Designing a minibinder against a peptidase M15B domain-containing protein

The target is a peptidase M15B domain-containing protein from Gammaproteobacteria.

Target sequence: MTTDTQQPRFADPALLAELGIPPEYGTDPSLATYAEATDLAEVGENIVGRMQLLTPATADAWQAMHTAAKGEEIELLIVSGFRSIDYQADLIRSKLDSGQFIEDILKVNVAPGYSQHHTGDAVDIATPGYKPLLEEFEESPAFGWLHENAVQYGFMMSYPRNNPEGIAYEPWHWYRNSI

Starting binder sequence: RRRRRRGISSEEYEELREEVLREMRDEFGDPDIEGVEDIRDVDFSLLRRFARRHPDLADVVLDILLMLRG

A model of the two together, with the target as the first chain:
Amino acid sequence: MTTDTQQPRFADPALLAELGIPPEYGTDPSLATYAEATDLAEVGENIVGRMQLLTPATADAWQAMHTAAKGEEIELLIVSGFRSIDYQADLIRSKLDSGQFIEDILKVNVAPGYSQHHTGDAVDIATPGYKPLLEEFEESPAFGWLHENAVQYGFMMSYPRNNPEGIAYEPWHWYRNSI
Amino acid sequence: RRRRRRGISSEEYEELREEVLREMRDEFGDPDIEGVEDIRDVDFSLLRRFARRHPDLADVVLDILLMLRG
């Protein structure tokens, strides 16, 4: 009988080199790699109408959290869930093509293979009335609700101010680490 | 489905961004959408309606939002 021979995709040195990412990028012990999820479930359309995916366990947790928040009149909207390694590479290519330097890009976007979004367990969250993917999200009632309640569903904010990974503050980025 | 932007020029990307802006202005007749930064101010229900009517542009809108992050 043929078993599943599919292997999770990882950071690819050839892809990183193609993007001009220095080879020493992957030697930083504060940066983790994240394998691309192979088992994903649909969770609904994001703020731009694109179907989003999360791992089945995280999709269930998201649905429970979303329902609880809505019961308190808190609207949680998805900006981005699962991102493939190729999608992350495409984002970086778009910035390179617009004339940005790779060193500046990497201050904001991690290299392909280094995003928690590859796991299918990370979600960028928005709420009506607040601009998506900006620090002003922390001023929203949705952020306050998440700060108090997200842990009950296994979600934690990965990049608080002064995080040890040295990544910029991202109050919209929530990650479910299954233990 | 594999998406590759290798070989897409800055001019081609700018044309896609301008197409998003033009189609949003035409469809909504509403917000003063003069540049890509104005897309962050569009009501989320309108963004979803736009994407359903223009599925080939929805990824460009998401790319714009992800590129504009602070």
């Amino acid at each position: 009988m043929t078993t599943d021979t599919q292997q999770p995709r990882f950071a690819d040195p050839a892809l990183l080199a193609e993007l001009g990412i220095p080879p020493e990028y992957g030697t930083d012990p504060s940066l983790a790699t994240y394998a691309e999820a192979t088992d994903l479930a649909e969770v609904g359309e994001n703020i731009v109408g694109r179907m989003q995916l999360l791992t089945p366990a995280t999709a269930d947790a998201w649905q429970a959290m979303h329902t609880a928040a809505k019961g308190e009149e808190i609207e949680l909207l998805i900006v981005s869930g699962f991102r493939s390694i190729d999608y992350q590479a495409d984002l970086i290519r778009s910035k390179l093509d617009s004339g940005q330097f790779i060193e500046d890009i990497l201050k904001v976007n991690v290299a392909p293979g280094y995003s928690q979004h590859h796991t299918g367990d990370a979600v960028d969250i928005a709420t009506p009335g607040y601009k998506p993917l900006l620090e002003e999200f922390e001023e929203s009632p949705a952020f306050g609700w998440l700060h108090e309640n997200a842990v009950q569903y296994g979600f934690m904010m990965s990049y608080p101010r002064n995080n040890p990974e040295g990544i910029a503050y991202e109050p919209w980025h929530w990650y479910r680490n299954s233990i | 489905r594999r998406r590759r932007r290798r070989g897409i020029s800055s001019e081609e990307y700018e044309e896609l961004r301008e197409e998003v802006l033009r189609e949003m202005r035409d469809e909504f007749g509403d917000p003063d959408i003069e540049g890509v930064e104005d897309i962050r101010d569009v009501d989320f229900s309108l963004l979803r309606r736009f994407a359903r009517r223009h599925p080939d542009l929805a990824d460009v809108v998401l790319d714009i939002l992800l590129m504009l992050r602070g």

Every structure and binding effect described here is computed, not measured.

1. Assuming a candidate with Y to F at position 13 and R to L at position 69 were built, would it outbind its parent, the best design so far? Probably not; it is predicted to fall far short. The parent's Y13 only grazes target S94, but its R69 lies against target L133, E170 and W172 and forms a salt bridge with E170. Leucine cannot make that bridge, which may matter, though the candidate yields no reliable complex to inspect.

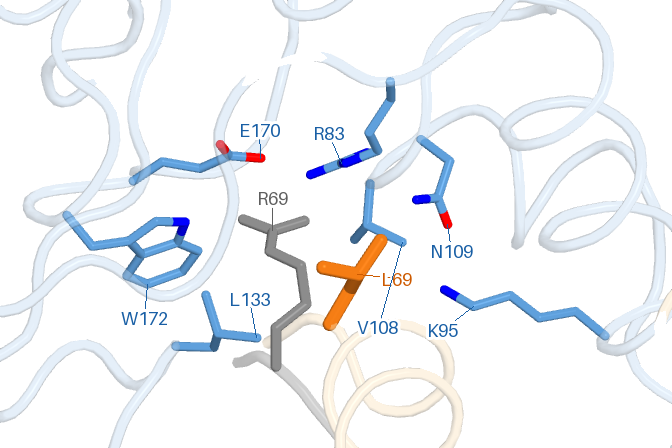
R to L at position 69 near target L133, E170 and W172, with the old side chain gray, the new one orange and target residues blue. Dashes in these pictures mark polar contacts in a single prediction; the text follows the consensus of the predictions, so the two can differ.

2. Which better describes a candidate with L to F at position 65 and R to F at position 69: a stronger binder than the parent, or a weaker one? A much weaker one, by prediction. Binder L65 brushes target I47, V48, P132 and L133, where a ring might be too bulky. F69 could in principle stack on target W172, but it again gives up the charge that pairs with E170. No trustworthy pose emerges to test either idea.

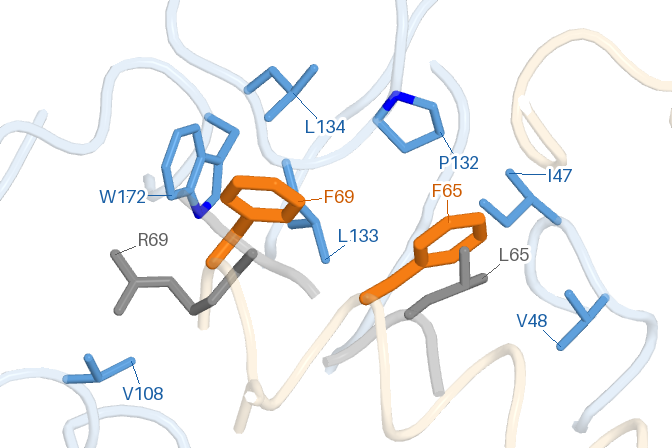
L to F at position 65 and R to F at position 69, with target I47, V48, P132, L133 and W172.

3. If the parent acquires L to F at position 47 and R to Y at position 52, which way does predicted binding move? Downward. Binder L47 rests on target V48, and binder R52 forms a salt bridge with target E45. The candidate's placement is uncertain, but enlarging a hydrophobic contact and removing a charge pair could each be costly.

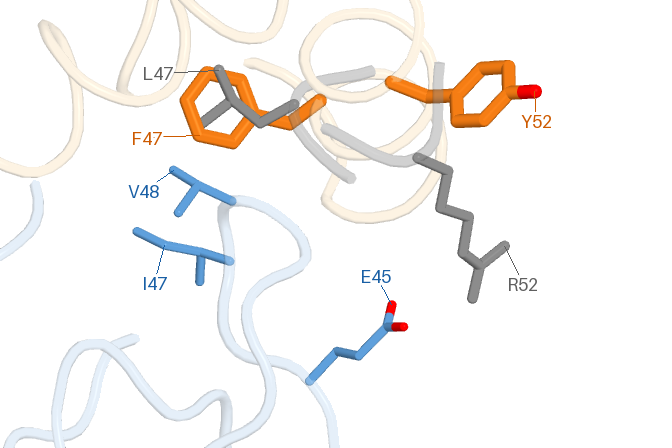
L to F at position 47 and R to Y at position 52, with target E45, I47 and V48.

4. Do R to W at position 5 and R to N at position 48 help or hurt? They are predicted to hurt. Binder R5 hardly reaches target D90, while binder R48 leans on target I47. Arginine has a long hydrocarbon stem that asparagine lacks, so that contact may suffer, although there is no dependable pose to show it.

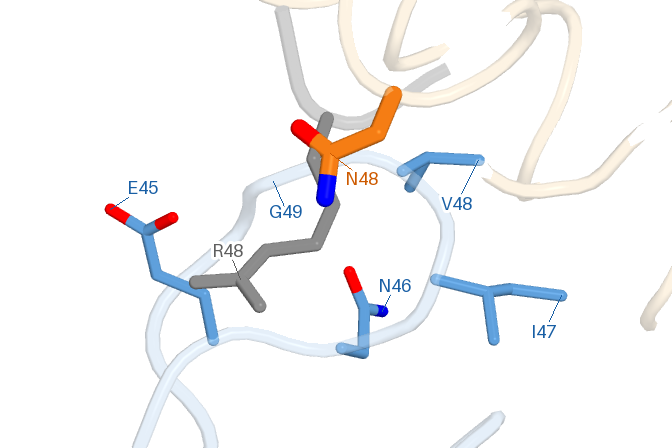
R to N at position 48, with target E45, I47, V48 and G49.

5. Would a candidate with L to E at position 46 and M to E at position 67 beat the parent? Most likely, yes, with a large predicted gain. Binder position 46 makes no lasting target contact before or after. M67 lay against target K95, whereas E67 touches and hydrogen-bonds to target S94, and binder D63 loses its contact with target L91. The new bond might contribute, but so might replacing a leucine away from the interface with a charged residue. This candidate becomes the parent.

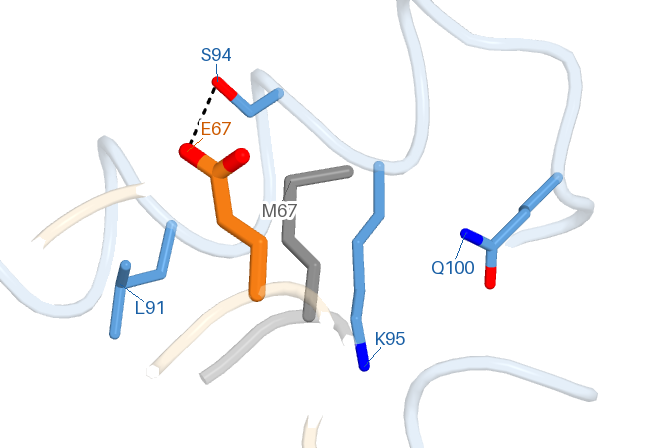
M to E at position 67, with target L91, S94 and K95.

6. Is a candidate with P to E at position 55 and G to L at position 70 a stronger binder or a weaker one? It is expected to be far weaker. Binder P55 has no stable target contact, but the terminal G70 makes a backbone-to-backbone hydrogen bond with target L133. A leucine may crowd that close approach, or losing proline may alter the binder's last helix. The candidate cannot be placed with confidence.

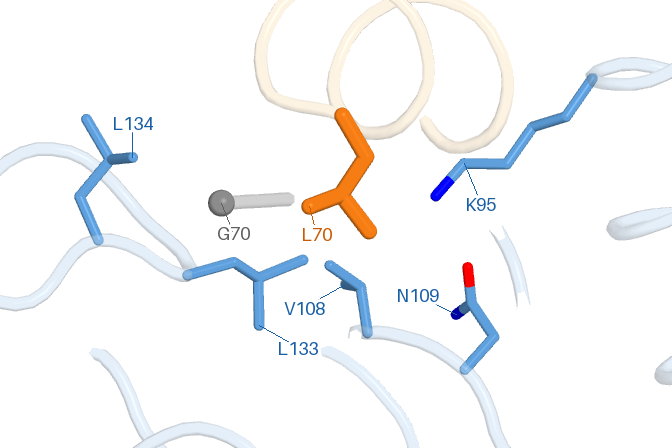
G to L at position 70, overlaid on the parent's pose, with target V108, N109, L133 and L134.

7. Suppose the parent takes on R to M at position 17 and A to S at position 51; where does binding go? Sharply downward, the prediction says, with no convincing complex. Binder R17 makes no regular contact with the target, while A51 sits against target V48. A hydroxyl may be unwelcome beside that hydrophobic side chain, though an indirect effect of M17 is also possible.

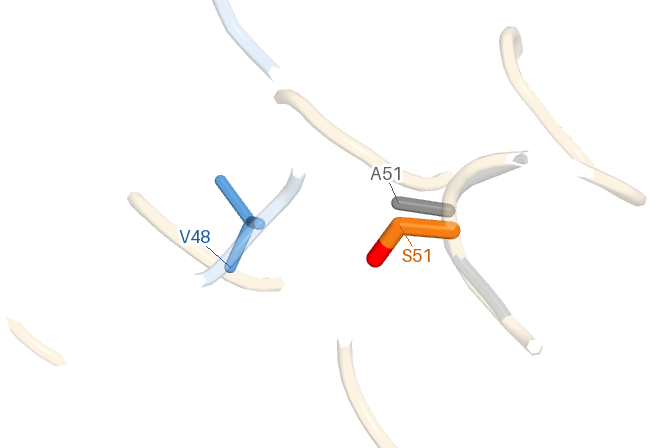
A to S at position 51, with target V48.

8. Do R to L at position 48 and D to Y at position 59 help or hurt? They hurt predicted binding badly. Binder R48 touches target I47, and binder D59 both contacts target R50 and forms a salt bridge with it. Leucine might seem a good neighbor for isoleucine, but it lacks arginine's reach and charge, and tyrosine cannot replace the acid. With the pose unresolved, either change could be responsible.

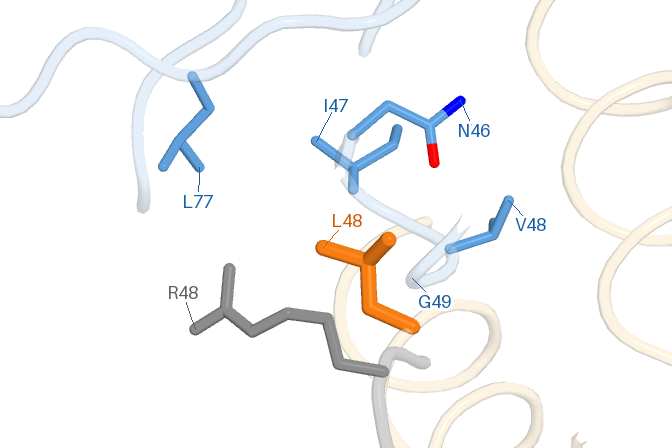
R to L at position 48, overlaid on the parent's pose, with target N46, I47, V48 and L77.

9. If built, would a candidate with R to D at position 3, F to L at position 44 and L to N at position 65 outbind the parent? Probably not; it is modelled as far weaker and has no reliable pose. Binder R3 touches target R93 and forms a salt bridge with D97, which an aspartate would tend to repel. Binder F44 covers target I47, L77, A126, T127, P128 and P132, and N65 would put a polar group beside a hydrophobic patch. The three effects cannot be separated.

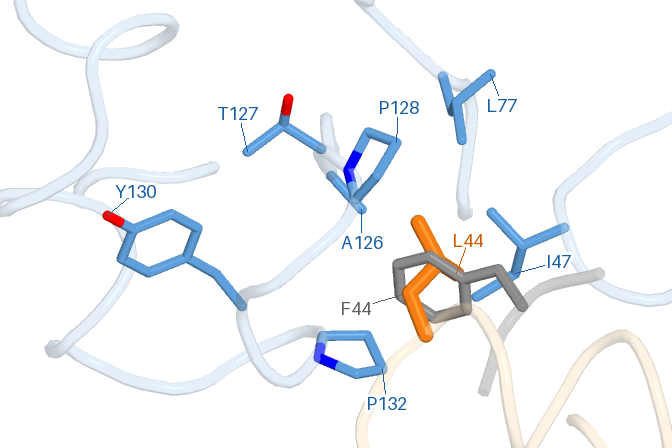
F to L at position 44, with target I47, L77, A126, T127, P128 and P132.

10. Which describes a candidate with R to Q at position 40 and E to I at position 67: stronger or weaker? Much weaker, as computed, and its position on the target is unclear. Binder R40 lies along target P132 and L134, and E67 hydrogen-bonds to target S94. Glutamine has less reach than arginine. Isoleucine branches close to the backbone and may fit this helical site less well than flexible glutamate or methionine.

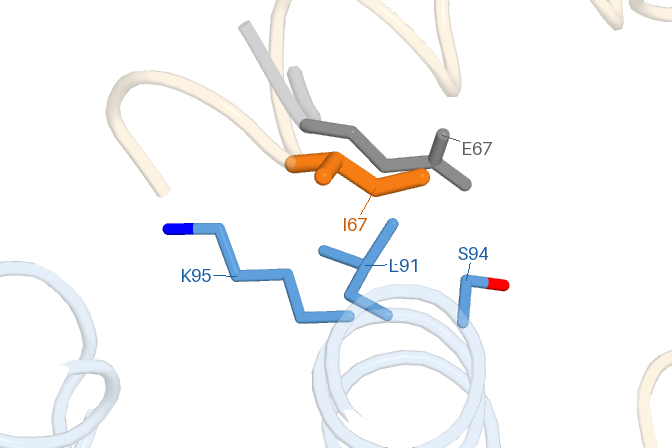
E to I at position 67, with target L91, S94 and K95.

11. With R to M at position 40 and L to N at position 62, which way would binding move? Downward, most likely. M40 keeps target L134 and exchanges P132 for L133. L62 rested on target V79, whereas N62 hydrogen-bonds to target N46 and touches V48 and R50. Binder L65 and E67 gain contacts, while F44 loses target A126 and L66 loses target L133. One reading is that the new hydrogen bond does not repay the loss of leucine's hydrophobic fit.

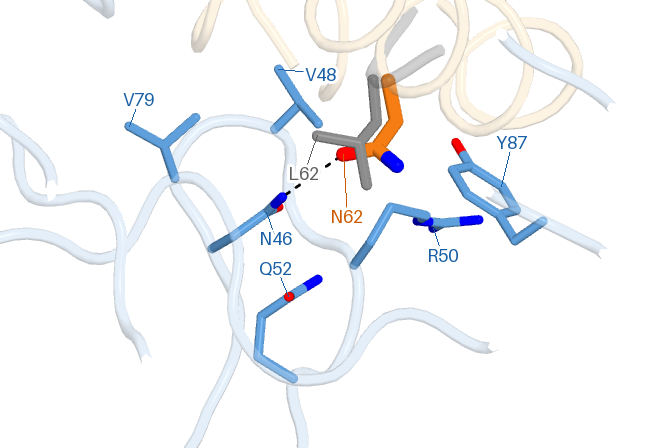
L to N at position 62, with target N46, V48, R50 and V79.

12. Do E to Q at position 14 and D to E at position 63 help or hurt? Conservative as they look, they are predicted to hurt a great deal. Q14 skims target S94 and D97, where E14 had no consistent contact. E63 still touches target Y87 but loses the hydrogen bond D63 made to it, perhaps because the longer side chain misplaces the acid. Binder R40, R48 and L65 gain contacts, but R3 loses its salt bridge with target D97 and L66 leaves target L133.

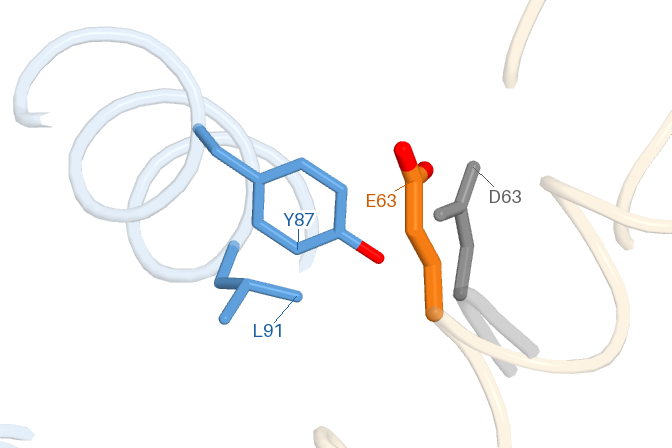
D to E at position 63, with target Y87 and L91.

13. Would a candidate with Y to H at position 13, D to N at position 41 and F to P at position 44 beat the parent? Yes, it is predicted to bind better. H13 only grazes target S94, and N41 replaces a salt bridge to target K131 with a hydrogen bond and close contact. P44 keeps only target P132 from the broad patch that phenylalanine covered.

Elsewhere, binder S10 gains a hydrogen bond to target D97, D43 one to the backbone of target G129, and R48 a backbone-to-backbone one with target I47, while binder R5, R40 and A58 lose contacts. Proline often suits the start of a helix and may help the binder settle into these bonds, though no mutation is tested alone. All three carry forward into the new parent.

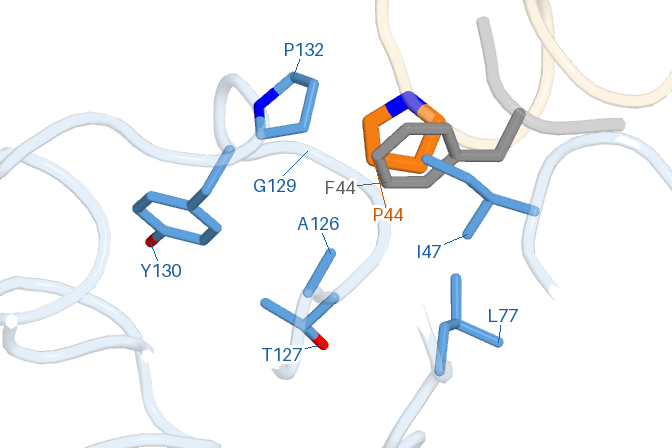
F to P at position 44, with target I47, L77, G129 and P132.

14. Is a candidate with D to E at position 43 and L to E at position 65 stronger or weaker? Far weaker, by prediction. E43 preserves the hydrogen bond to the backbone of target G129. E65 still brushes target P132 and L133 but no longer I47, and a charge may be poorly tolerated among these hydrophobic residues. Binder P44 gains target L77, while S10 loses its hydrogen bond to target D97 and L66 its backbone bond to target N109.

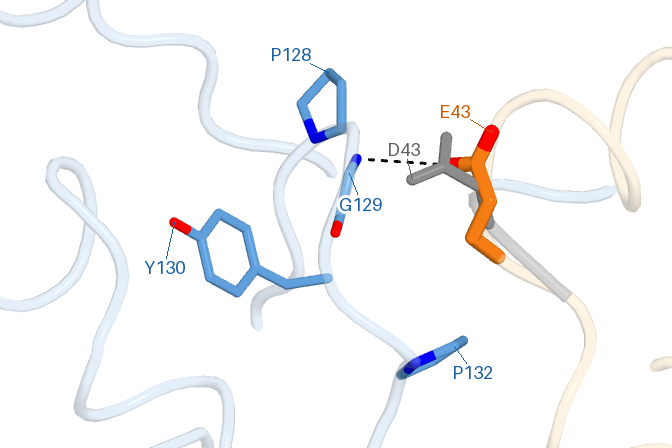
D to E at position 43, with target P128, G129 and Y130.

15. If the parent acquires A to R at position 51 and D to P at position 59, where does predicted binding go? Steeply down, and no credible pose is found. Arginine is far bulkier than the alanine that sits against target V48. Proline removes the salt bridge from binder D59 to target R50 and could also distort the helix. Either is a plausible cause.

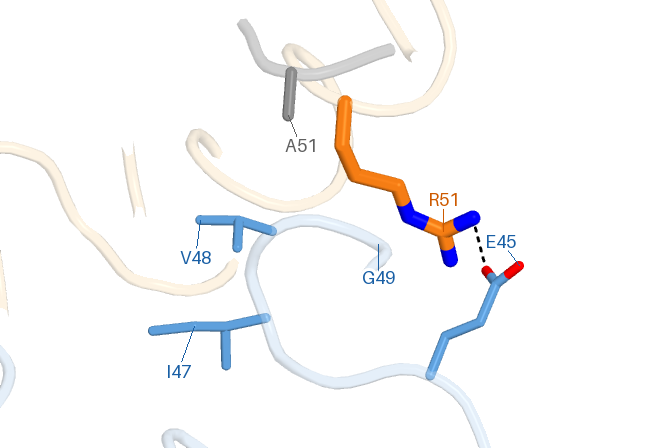
A to R at position 51, with target E45, I47, V48 and G49.

16. Do R to N at position 4 and E to M at position 67 help or hurt? They are predicted to help. N4 touches target D90, where R4 had no lasting contact. M67 gives up the hydrogen bond to target S94 but lies against L91, S94 and K95 and keeps the backbone bond to K95. Binder R2 gains a salt bridge with target E18, though it also meets the like-charged R93, and L66 loses target L91. The gain may come from the rearranged N-terminal tail, methionine's fit or both, and both mutations are kept.

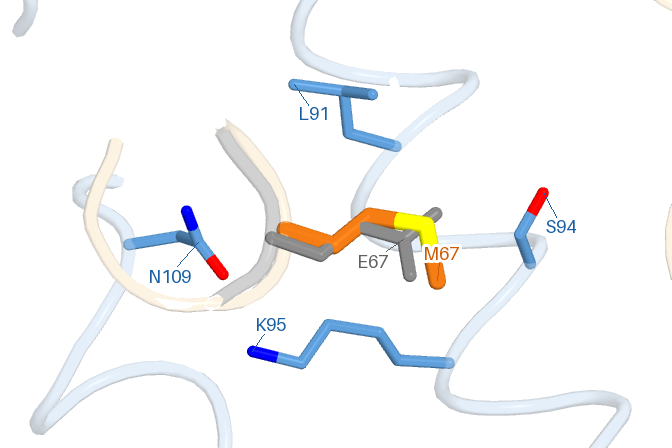
E to M at position 67, with target L91, S94, K95 and N109.

That last candidate is the best overall, with a confidently modelled interface and far better predicted binding than the start. It carries N4, H13, N41, P44 and E46, and position 67 is methionine once more.

Final binder sequence: RRRNRRGISSEEHEELREEVLREMRDEFGDPDIEGVEDIRNVDPSELRRFARRHPDLADVVLDILLMLRG

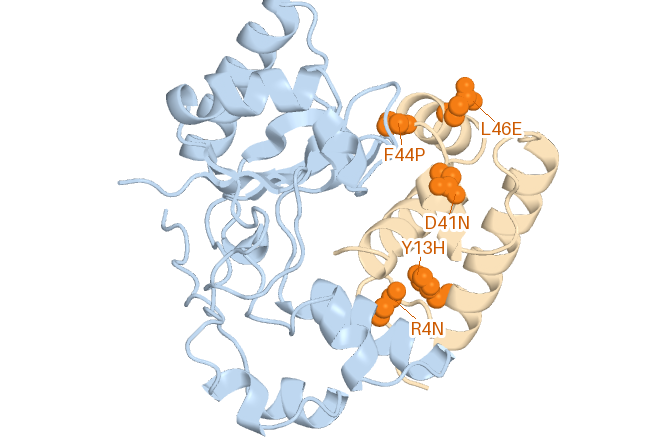
The final complex, with the target pale blue, the binder pale orange and side chains that differ from the start as orange spheres.

The predictions favor a binder whose last helix carries much of the interface. That means hydrophobic V61, L62 and L66 against target V48, V79 and Y87 respectively, an acid at position 59 for target R50, and a short acid at 63 for target Y87. Position 67 suits a flexible, unbranched side chain beside target L91, S94 and K95, and the hydrogen bond to S94 appears dispensable. The favored chain ends in R69 against target W172 and a glycine whose backbone bonds to target R83 and Q88.

Along the rest of the interface, the predictions favor a small nonpolar A51 on target V48, a long R48 that lies across target I47 and pairs with E45, and R40 on target L134. N41, D43 and P44 meet the target loop from G129 to P132, with no need for an aromatic ring at 44. Near the N-terminus, binder R2, R5 and S10 offer charges or a hydroxyl to target E18, D86 and D97.

Since mutations always come in groups, the cautions are inferences. The predictions argue against hydrophobic replacements for binder R69, bulk at 70, polar residues at 51 or 62, removing the acid at 59 and lengthening the one at 63. They also favor keeping L65: it touches the target only lightly, yet every candidate that changes it is predicted to bind far worse.